Our target is a family 88 glycosyl hydrolase from Oscillibacter, possibly just one domain of it: MDVTPERAEVALEVLRIGMDRVIREKFSEDRCRYAYGQYTGALFLAYSLGILNDAEHDRRFFEAQRVYYDAAEVRQNG

And here is the minibinder we start from, 78 residues long: MTKKELLNLASFLINVADLISDEELSEEEKEMLKELIIEVFKSKGVSEEEAFRIIKDFGSSSDEPAIEAFVDFFLKDQ

Backbone model:
């Protein structure tokens, strides 16, 4: 797959925006879960294109999972 | 590419489109993202023509405005 640096930057920007959205929606279970799904989808895109190797993909995947569960805990305690 | 992989990819792309509709990506950046999405389909053995058909079919099953807008954007020159 032949991905230019400019295209790679777009894929990475989508990941950054997606994580920000998960955090932004943390007080709504439905919206946060939806944003989390969107982020894992963006991660699939970047991984499928070879922009992320296995380790980078896994690190980001587990980070997003932790952010999501932390948000769920906040909602339960609030 | 399996049927499950195709459905996951299409679902992910529709969800990413919803994410993009809420962000300030330029039209040029959106065009690059469309090209990246097509390259993912090609990397899984799906022709560009088949990728457009897959996206159109999934768009037809949804009445969510963001999904409809993404599908229209994705297919606008077809």
């Amino acid at each position: 797959m032949d991905v230019t640096p400019e295209r790679a930057e777009v894929a990475l920007e989508v990941l950054r925006i997606g994580m920000d959205r998960v955090i932004r929606e943390k007080f709504s279970e439905d919206r946060c879960r939806y944003a989390y799904g969107q982020y894992t989808g963006a991660l699939f895109l970047a991984y499928s294109l070879g922009i992320l190797n296995d380790a980078e993909h896994d690190r980001r995947f587990f980070e997003a999972q932790r952010v999501y569960y932390d948000a769920a805990e906040v909602r339960q305690n609030g | 590419m399996t049927k499950k992989e195709l459905l996951n990819l299409a679902s992910f792309l529709i969800n990413v489109a919803d994410l993009i509709s809420d962000e300030e990506l330029s039209e040029e950046e959106k065009e690059m993202l469309k090209e990246l999405i097509i390259e993912v389909f090609k990397s899984k053995g799906v022709s560009e023509e088949e990728a457009f058909r897959i996206i159109k079919d999934f768009g037809s099953s949804s009445d969510e405005p963001a999904i409809e807008a993404f599908v229209d954007f994705f297919l606008k020159d077809q």

The site is mostly helical. It takes in the target's stretch from Met1 to Arg24, where charged and hydrophobic residues intermingle, and a less polar one from Gly37 to Leu49. Every structure and effect I describe is computed, and none is measured. Mutations are always in the binder, and each design is built on, and compared with, the best design so far. At the outset, the model cannot place the binder reliably.

We begin with glutamate 29 to tryptophan, and the binder ends up binding worse in the prediction. This puts a large aromatic ring in place of an acid on the second helix. Neither version docks convincingly, so contacts cannot tell us why.

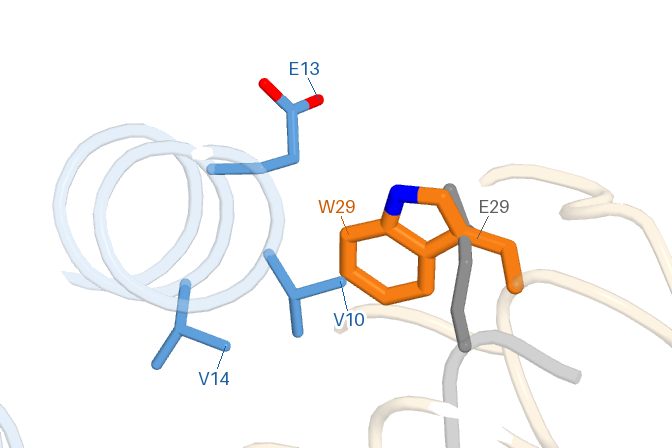
Glutamate 29 to tryptophan near the target's Val10, Glu13 and Val14, with the old side chain gray, the new one orange and target residues blue. In every panel, a dashed line is a polar contact in that particular model; only those that persist from model to model count as bonds in the text.

With leucine 25 to lysine, predicted engagement of the target wanes. A hydrophobic loop residue becomes a charged one, and the binder's position stays uncertain.

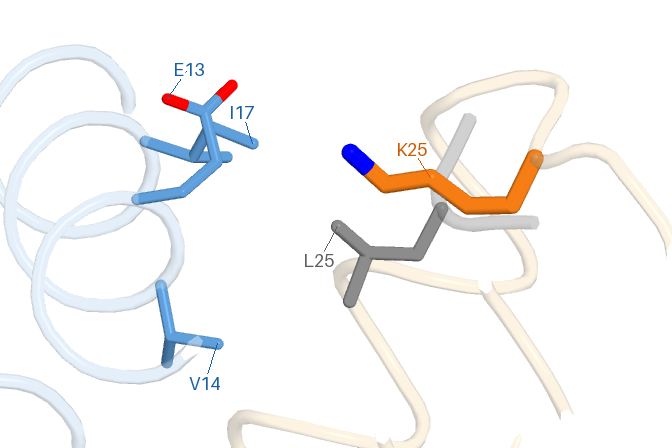
Leucine 25 to lysine, with the target's Glu13, Val14 and Ile17.

Now look at valine 16 to serine with glutamate 35 to threonine. The predicted call is reduced binding. Each helix receives a small hydroxyl side chain, but there is still no dependable interface to interpret.

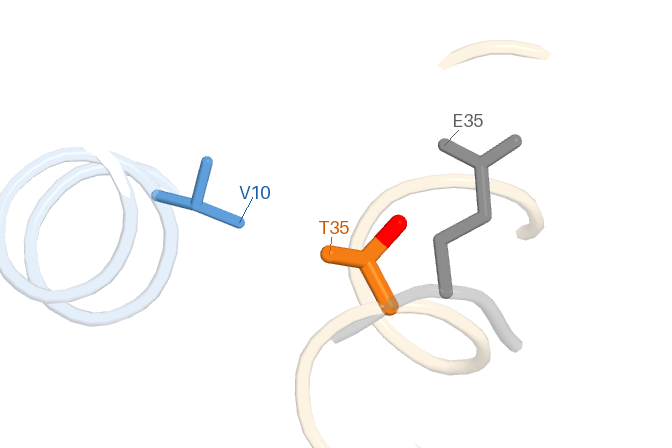
Glutamate 35 to threonine near the target's Val10, with the old binder laid onto the new pose.

Glutamate 29 to phenylalanine with isoleucine 37 to tryptophan is expected to make the binder bind worse. Aromatic bulk on the second helix again leaves it without a settled position, so we keep the starting sequence.

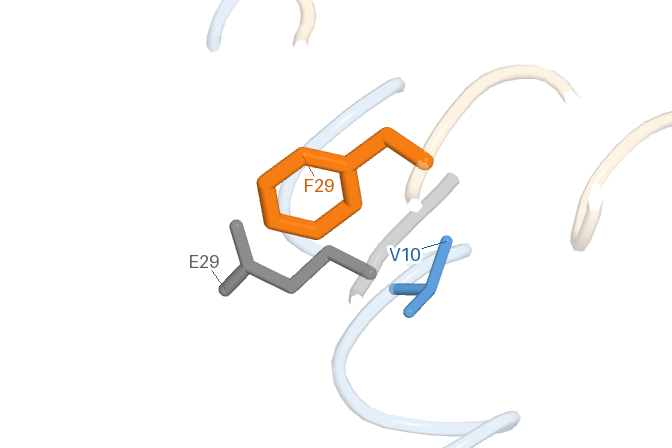
Glutamate 29 to phenylalanine, with the target's Val10.

As for asparagine 15 to isoleucine with glutamate 39 to aspartate, the binder ends up with far better predicted binding. A well-defined complex appears. On the first helix, Ile15 rests against the target's Val14, Gly18 and Gln38. On the second, Asp39 lies against the target's Met1 and forms a salt bridge with its Arg7. Glycine leaves a hollow on a helix surface, which plausibly suits isoleucine better than polar asparagine. We cannot divide the credit, and both mutations go forward.

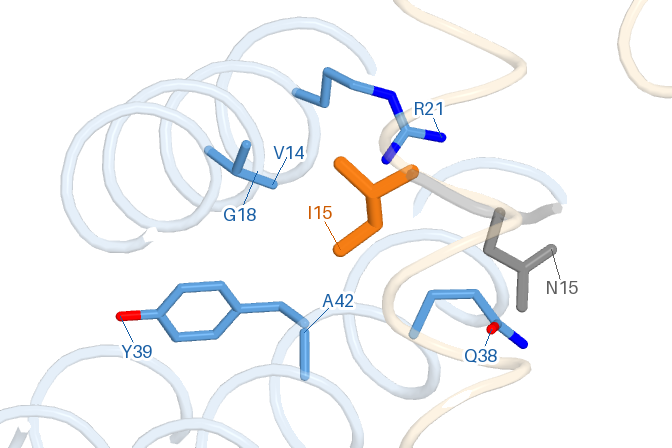
Asparagine 15 to isoleucine among the target's Val14, Gly18 and Gln38, with the old binder laid onto the new pose.

With leucine 19 to glutamine and glutamate 35 to valine, modelled engagement falls sharply. Leu19 had leaned on the target's Ile17, and Glu35 had paired with its Arg7. Now the docking is uncertain again. Giving up either the hydrophobic contact or the charge pair could be responsible.

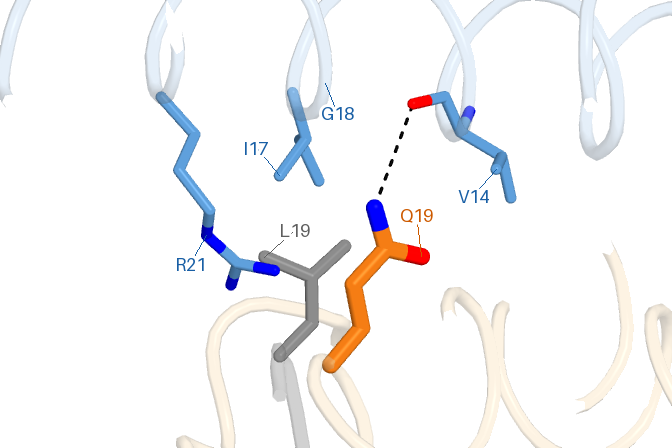
Leucine 19 to glutamine, with the target's Val14, Ile17, Gly18 and Arg21.

Consider asparagine 8 to leucine, leucine 9 to arginine and aspartate 18 to serine. The prediction is greatly reduced binding. Asn8 had sat against the target's Gly41 and Phe44, Leu9 had grazed its Leu45, and Asp18 had bridged to its Arg21. The defined complex disappears, and we cannot single out a cause.

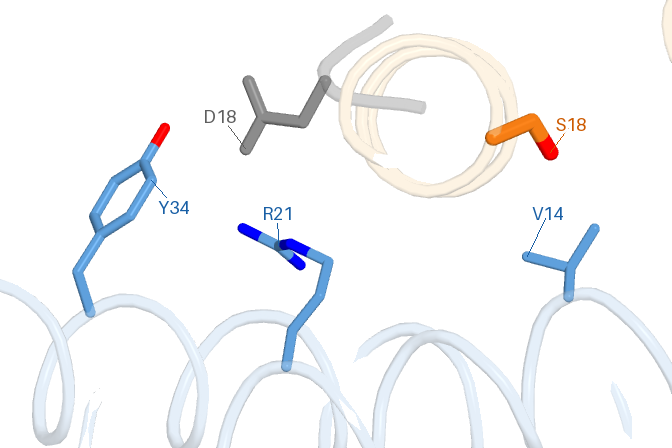
Aspartate 18 to serine near the target's Val14, Arg21 and Tyr34, with the variant laid onto the earlier pose.

Lysine 4 to methionine, phenylalanine 12 to tryptophan and valine 40 to phenylalanine make the binder bind worse, by the model's account. Position 4 loses a faint touch on the target's Phe44. Trp12 keeps phenylalanine's neighbors, the target's Ala11, Val14, Ala42 and Leu45, while Phe40 reaches the target's Leu45 as well as Leu49. The larger rings may crowd this patch, though the contacts do not show it.

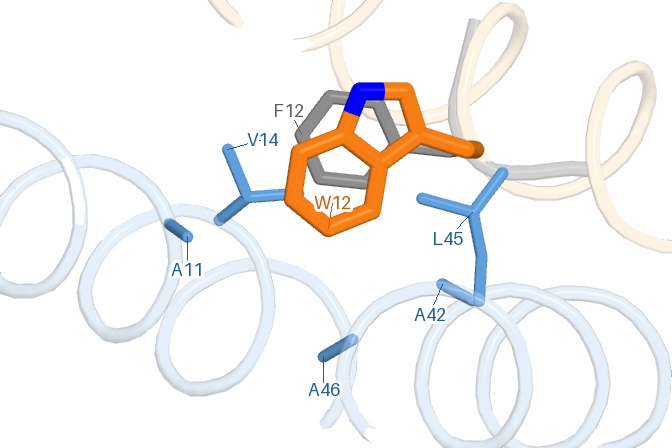
Phenylalanine 12 to tryptophan, with the target's Ala11, Val14, Ala42 and Leu45.

As for glutamate 29 to arginine, the binder ends up binding far better in the prediction. Glutamate only brushed the target's Val10. Arginine brushes that residue and the target's Glu9 and Glu13, while the binder's Leu33 loses touch with the target's Val14. Such light contacts hardly explain so large a gain. My inference is electrostatic: a positive charge replaces a negative one beside an acidic patch. Arg29 goes forward.

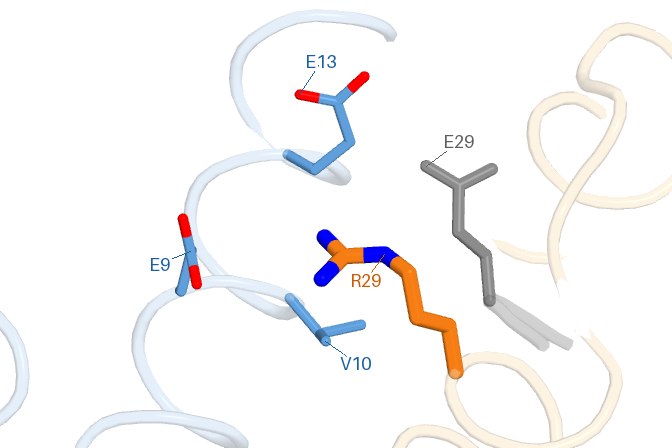
Glutamate 29 to arginine, with the target's Glu9, Val10 and Glu13.

With leucine 7 to lysine and phenylalanine 41 to leucine, computed engagement drops steeply. Neither position touches the target consistently, before or after, yet the binder shifts. Its Asn8 and Ser11 leave the target's Gly41, and its Phe12 picks up that residue and the target's Phe44. Perhaps the original side chains support the binder's own fold.

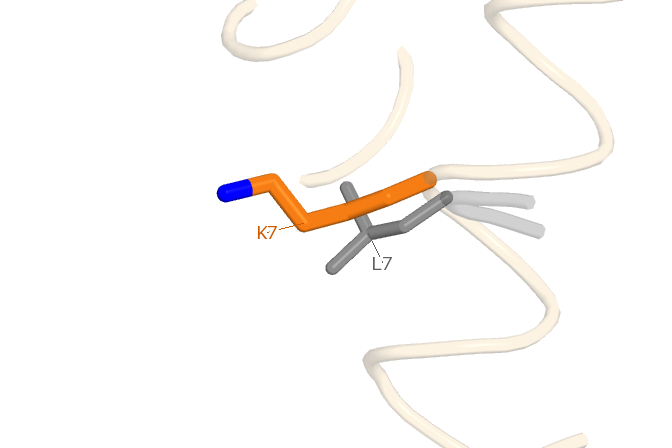
Leucine 7 to lysine, with the old binder laid onto the new pose and no target residue close enough to draw.

Take asparagine 8 to methionine, valine 16 to methionine and glutamate 35 to aspartate. The predicted call is much weaker binding. Met8 keeps the target's Phe44 but loses Gly41, and Met16 still meets the target's Val14. Asp35 retains the salt bridge to the target's Arg7 without lying snugly against it. Long methionines may fit poorly here, but no mutation is isolated.

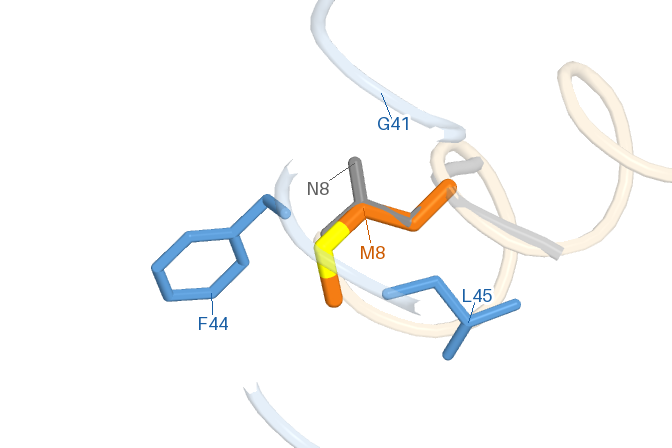
Asparagine 8 to methionine, with the target's Gly41, Phe44 and Leu45.

Isoleucine 15 to asparagine, aspartate 18 to leucine and methionine 32 to leucine should make the binder bind far worse, the model says. Ile15 had nestled among the target's Val14, Ile17, Gly18 and Gln38. Asp18 had paired with its Arg21 and Arg24, and Met32 had covered its Glu6 and Val10. Reliable docking is lost, which fits an important role for Ile15 without proving it.

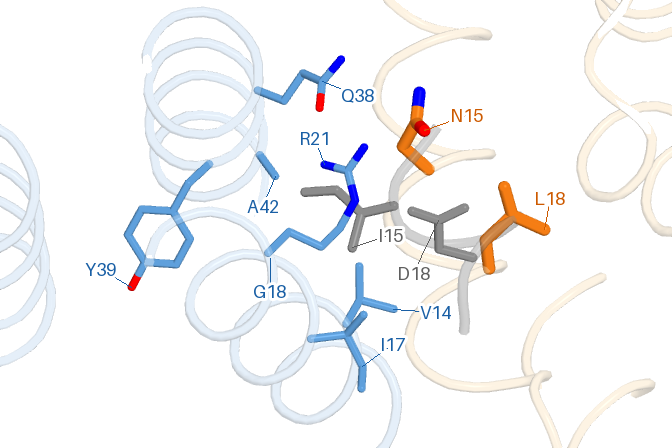
Isoleucine 15 to asparagine and aspartate 18 to leucine near the target's Val14, Gly18, Arg21 and Gln38, with the variant laid onto the earlier pose.

As for glutamate 23 to leucine, the binder ends up with far worse predicted binding. Glu23 had formed a salt bridge with the target's Arg16 and rested on its Ile17, despite the like charge of its Glu13 nearby. Leucine makes no lasting contact. This mutation stands alone, so the charge pair seems to outweigh the repulsion.

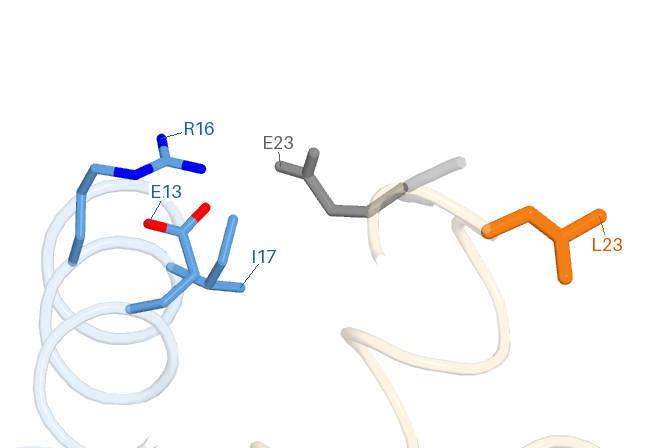
Glutamate 23 to leucine, with the target's Glu13, Arg16 and Ile17.

With lysine 3 to glutamate, valine 16 to alanine and methionine 32 to glutamine, predicted engagement strengthens. Position 3 stays clear of the target, and Ala16 keeps the contact with the target's Val14. Gln32 trades methionine's partners, the target's Glu6 and Val10, for its Arg7, to which it hydrogen bonds. An amide suits that polar partner, though any of these mutations may contribute. All three go forward.

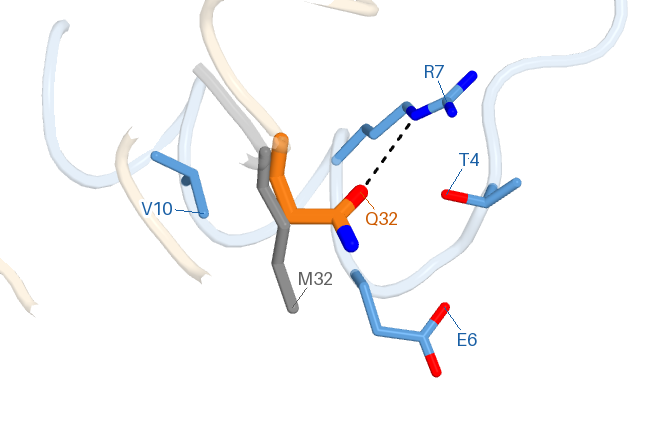
Methionine 32 to glutamine, with the target's Thr4, Glu6, Arg7 and Val10.

Now look at aspartate 18 to alanine with glutamate 35 to alanine. The predicted call is essentially unchanged binding. Position 18 gives up its salt bridge to the target's Arg21, which the binder's Ile15 also stops touching, and position 35 now only skims the target's Arg7. So these acids appear dispensable in this background, and earlier losses involving them may owe more to the accompanying mutations. The best design so far stays.

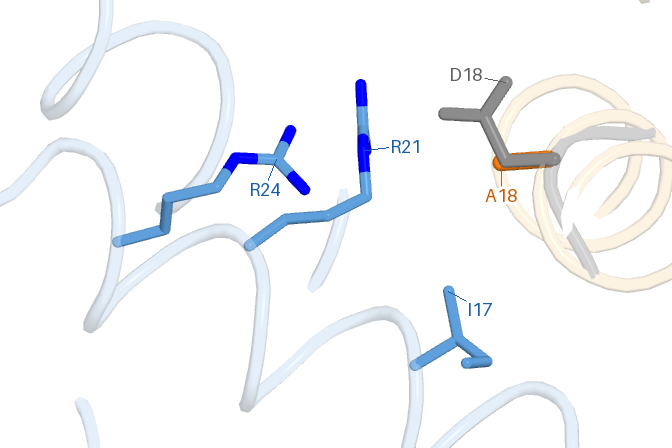
Aspartate 18 to alanine, with the target's Ile17, Arg21 and Arg24.

Arginine 29 to glutamine with valine 40 to tryptophan makes the binder bind far worse, as modelled. Gln29 still meets the target's Val10 but carries no charge. Trp40 keeps the target's Leu45 and Leu49 and adds a hydrogen bond to its Ser48. Meanwhile, the binder's Phe12, Ala16 and Leu36 lose the target's Ala11, Val14 and Val3, respectively, with Leu36 moving onto Ala11. Lost charge, a ring wedging the helices out of place, or both could account for this.

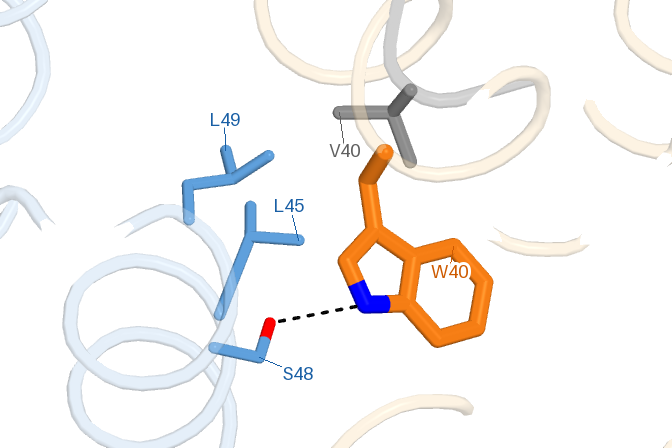
Valine 40 to tryptophan, with the target's Leu45, Ser48 and Leu49.

The best design overall therefore carries Glu3, Ile15, Ala16, Arg29, Gln32 and Asp39. It has a confidently modelled interface and is predicted to bind far better than the start.

Here is its sequence: MTEKELLNLASFLIIAADLISDEELSEERKEQLKELIIDVFKSKGVSEEEAFRIIKDFGSSSDEPAIEAFVDFFLKDQ

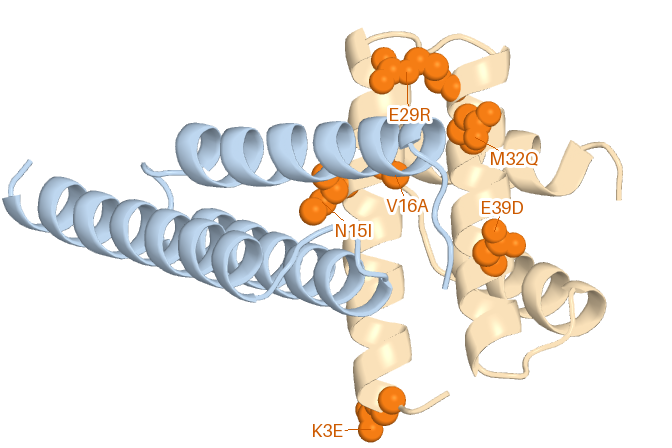
The final complex, with the target pale blue, the binder pale orange and the side chains that differ from the start as orange spheres.

So what does this target want? The predictions favor a hydrophobic center, with the binder's Phe12, Ile15, Ala16 and Leu19 gathered around the target's Val14, and Ile15 covering its Gly18. Beside that, the binder's Leu33, Leu36 and Val40 meet the target's Val10, Val3 and Leu45–Leu49 patch, respectively.

Around the edge, they favor matched polar groups. The clearest cases, each changed on its own, are arginine at binder position 29, near the target's Glu9 and Glu13, and glutamate at 23, facing its Arg16. The binder's Gln32 and Asp39 suit the target's Arg7, though both arrived with other mutations. Positions 18 and 35 tolerate alanine.

They disfavor designs with larger aromatics at binder positions 12 or 40, polar residues at 15 or 19, or longer hydrophobic side chains at 8 or 16, although that evidence comes from combined mutations. They also favor leaving the binder's Leu7 and Phe41 alone, even though neither holds the target directly.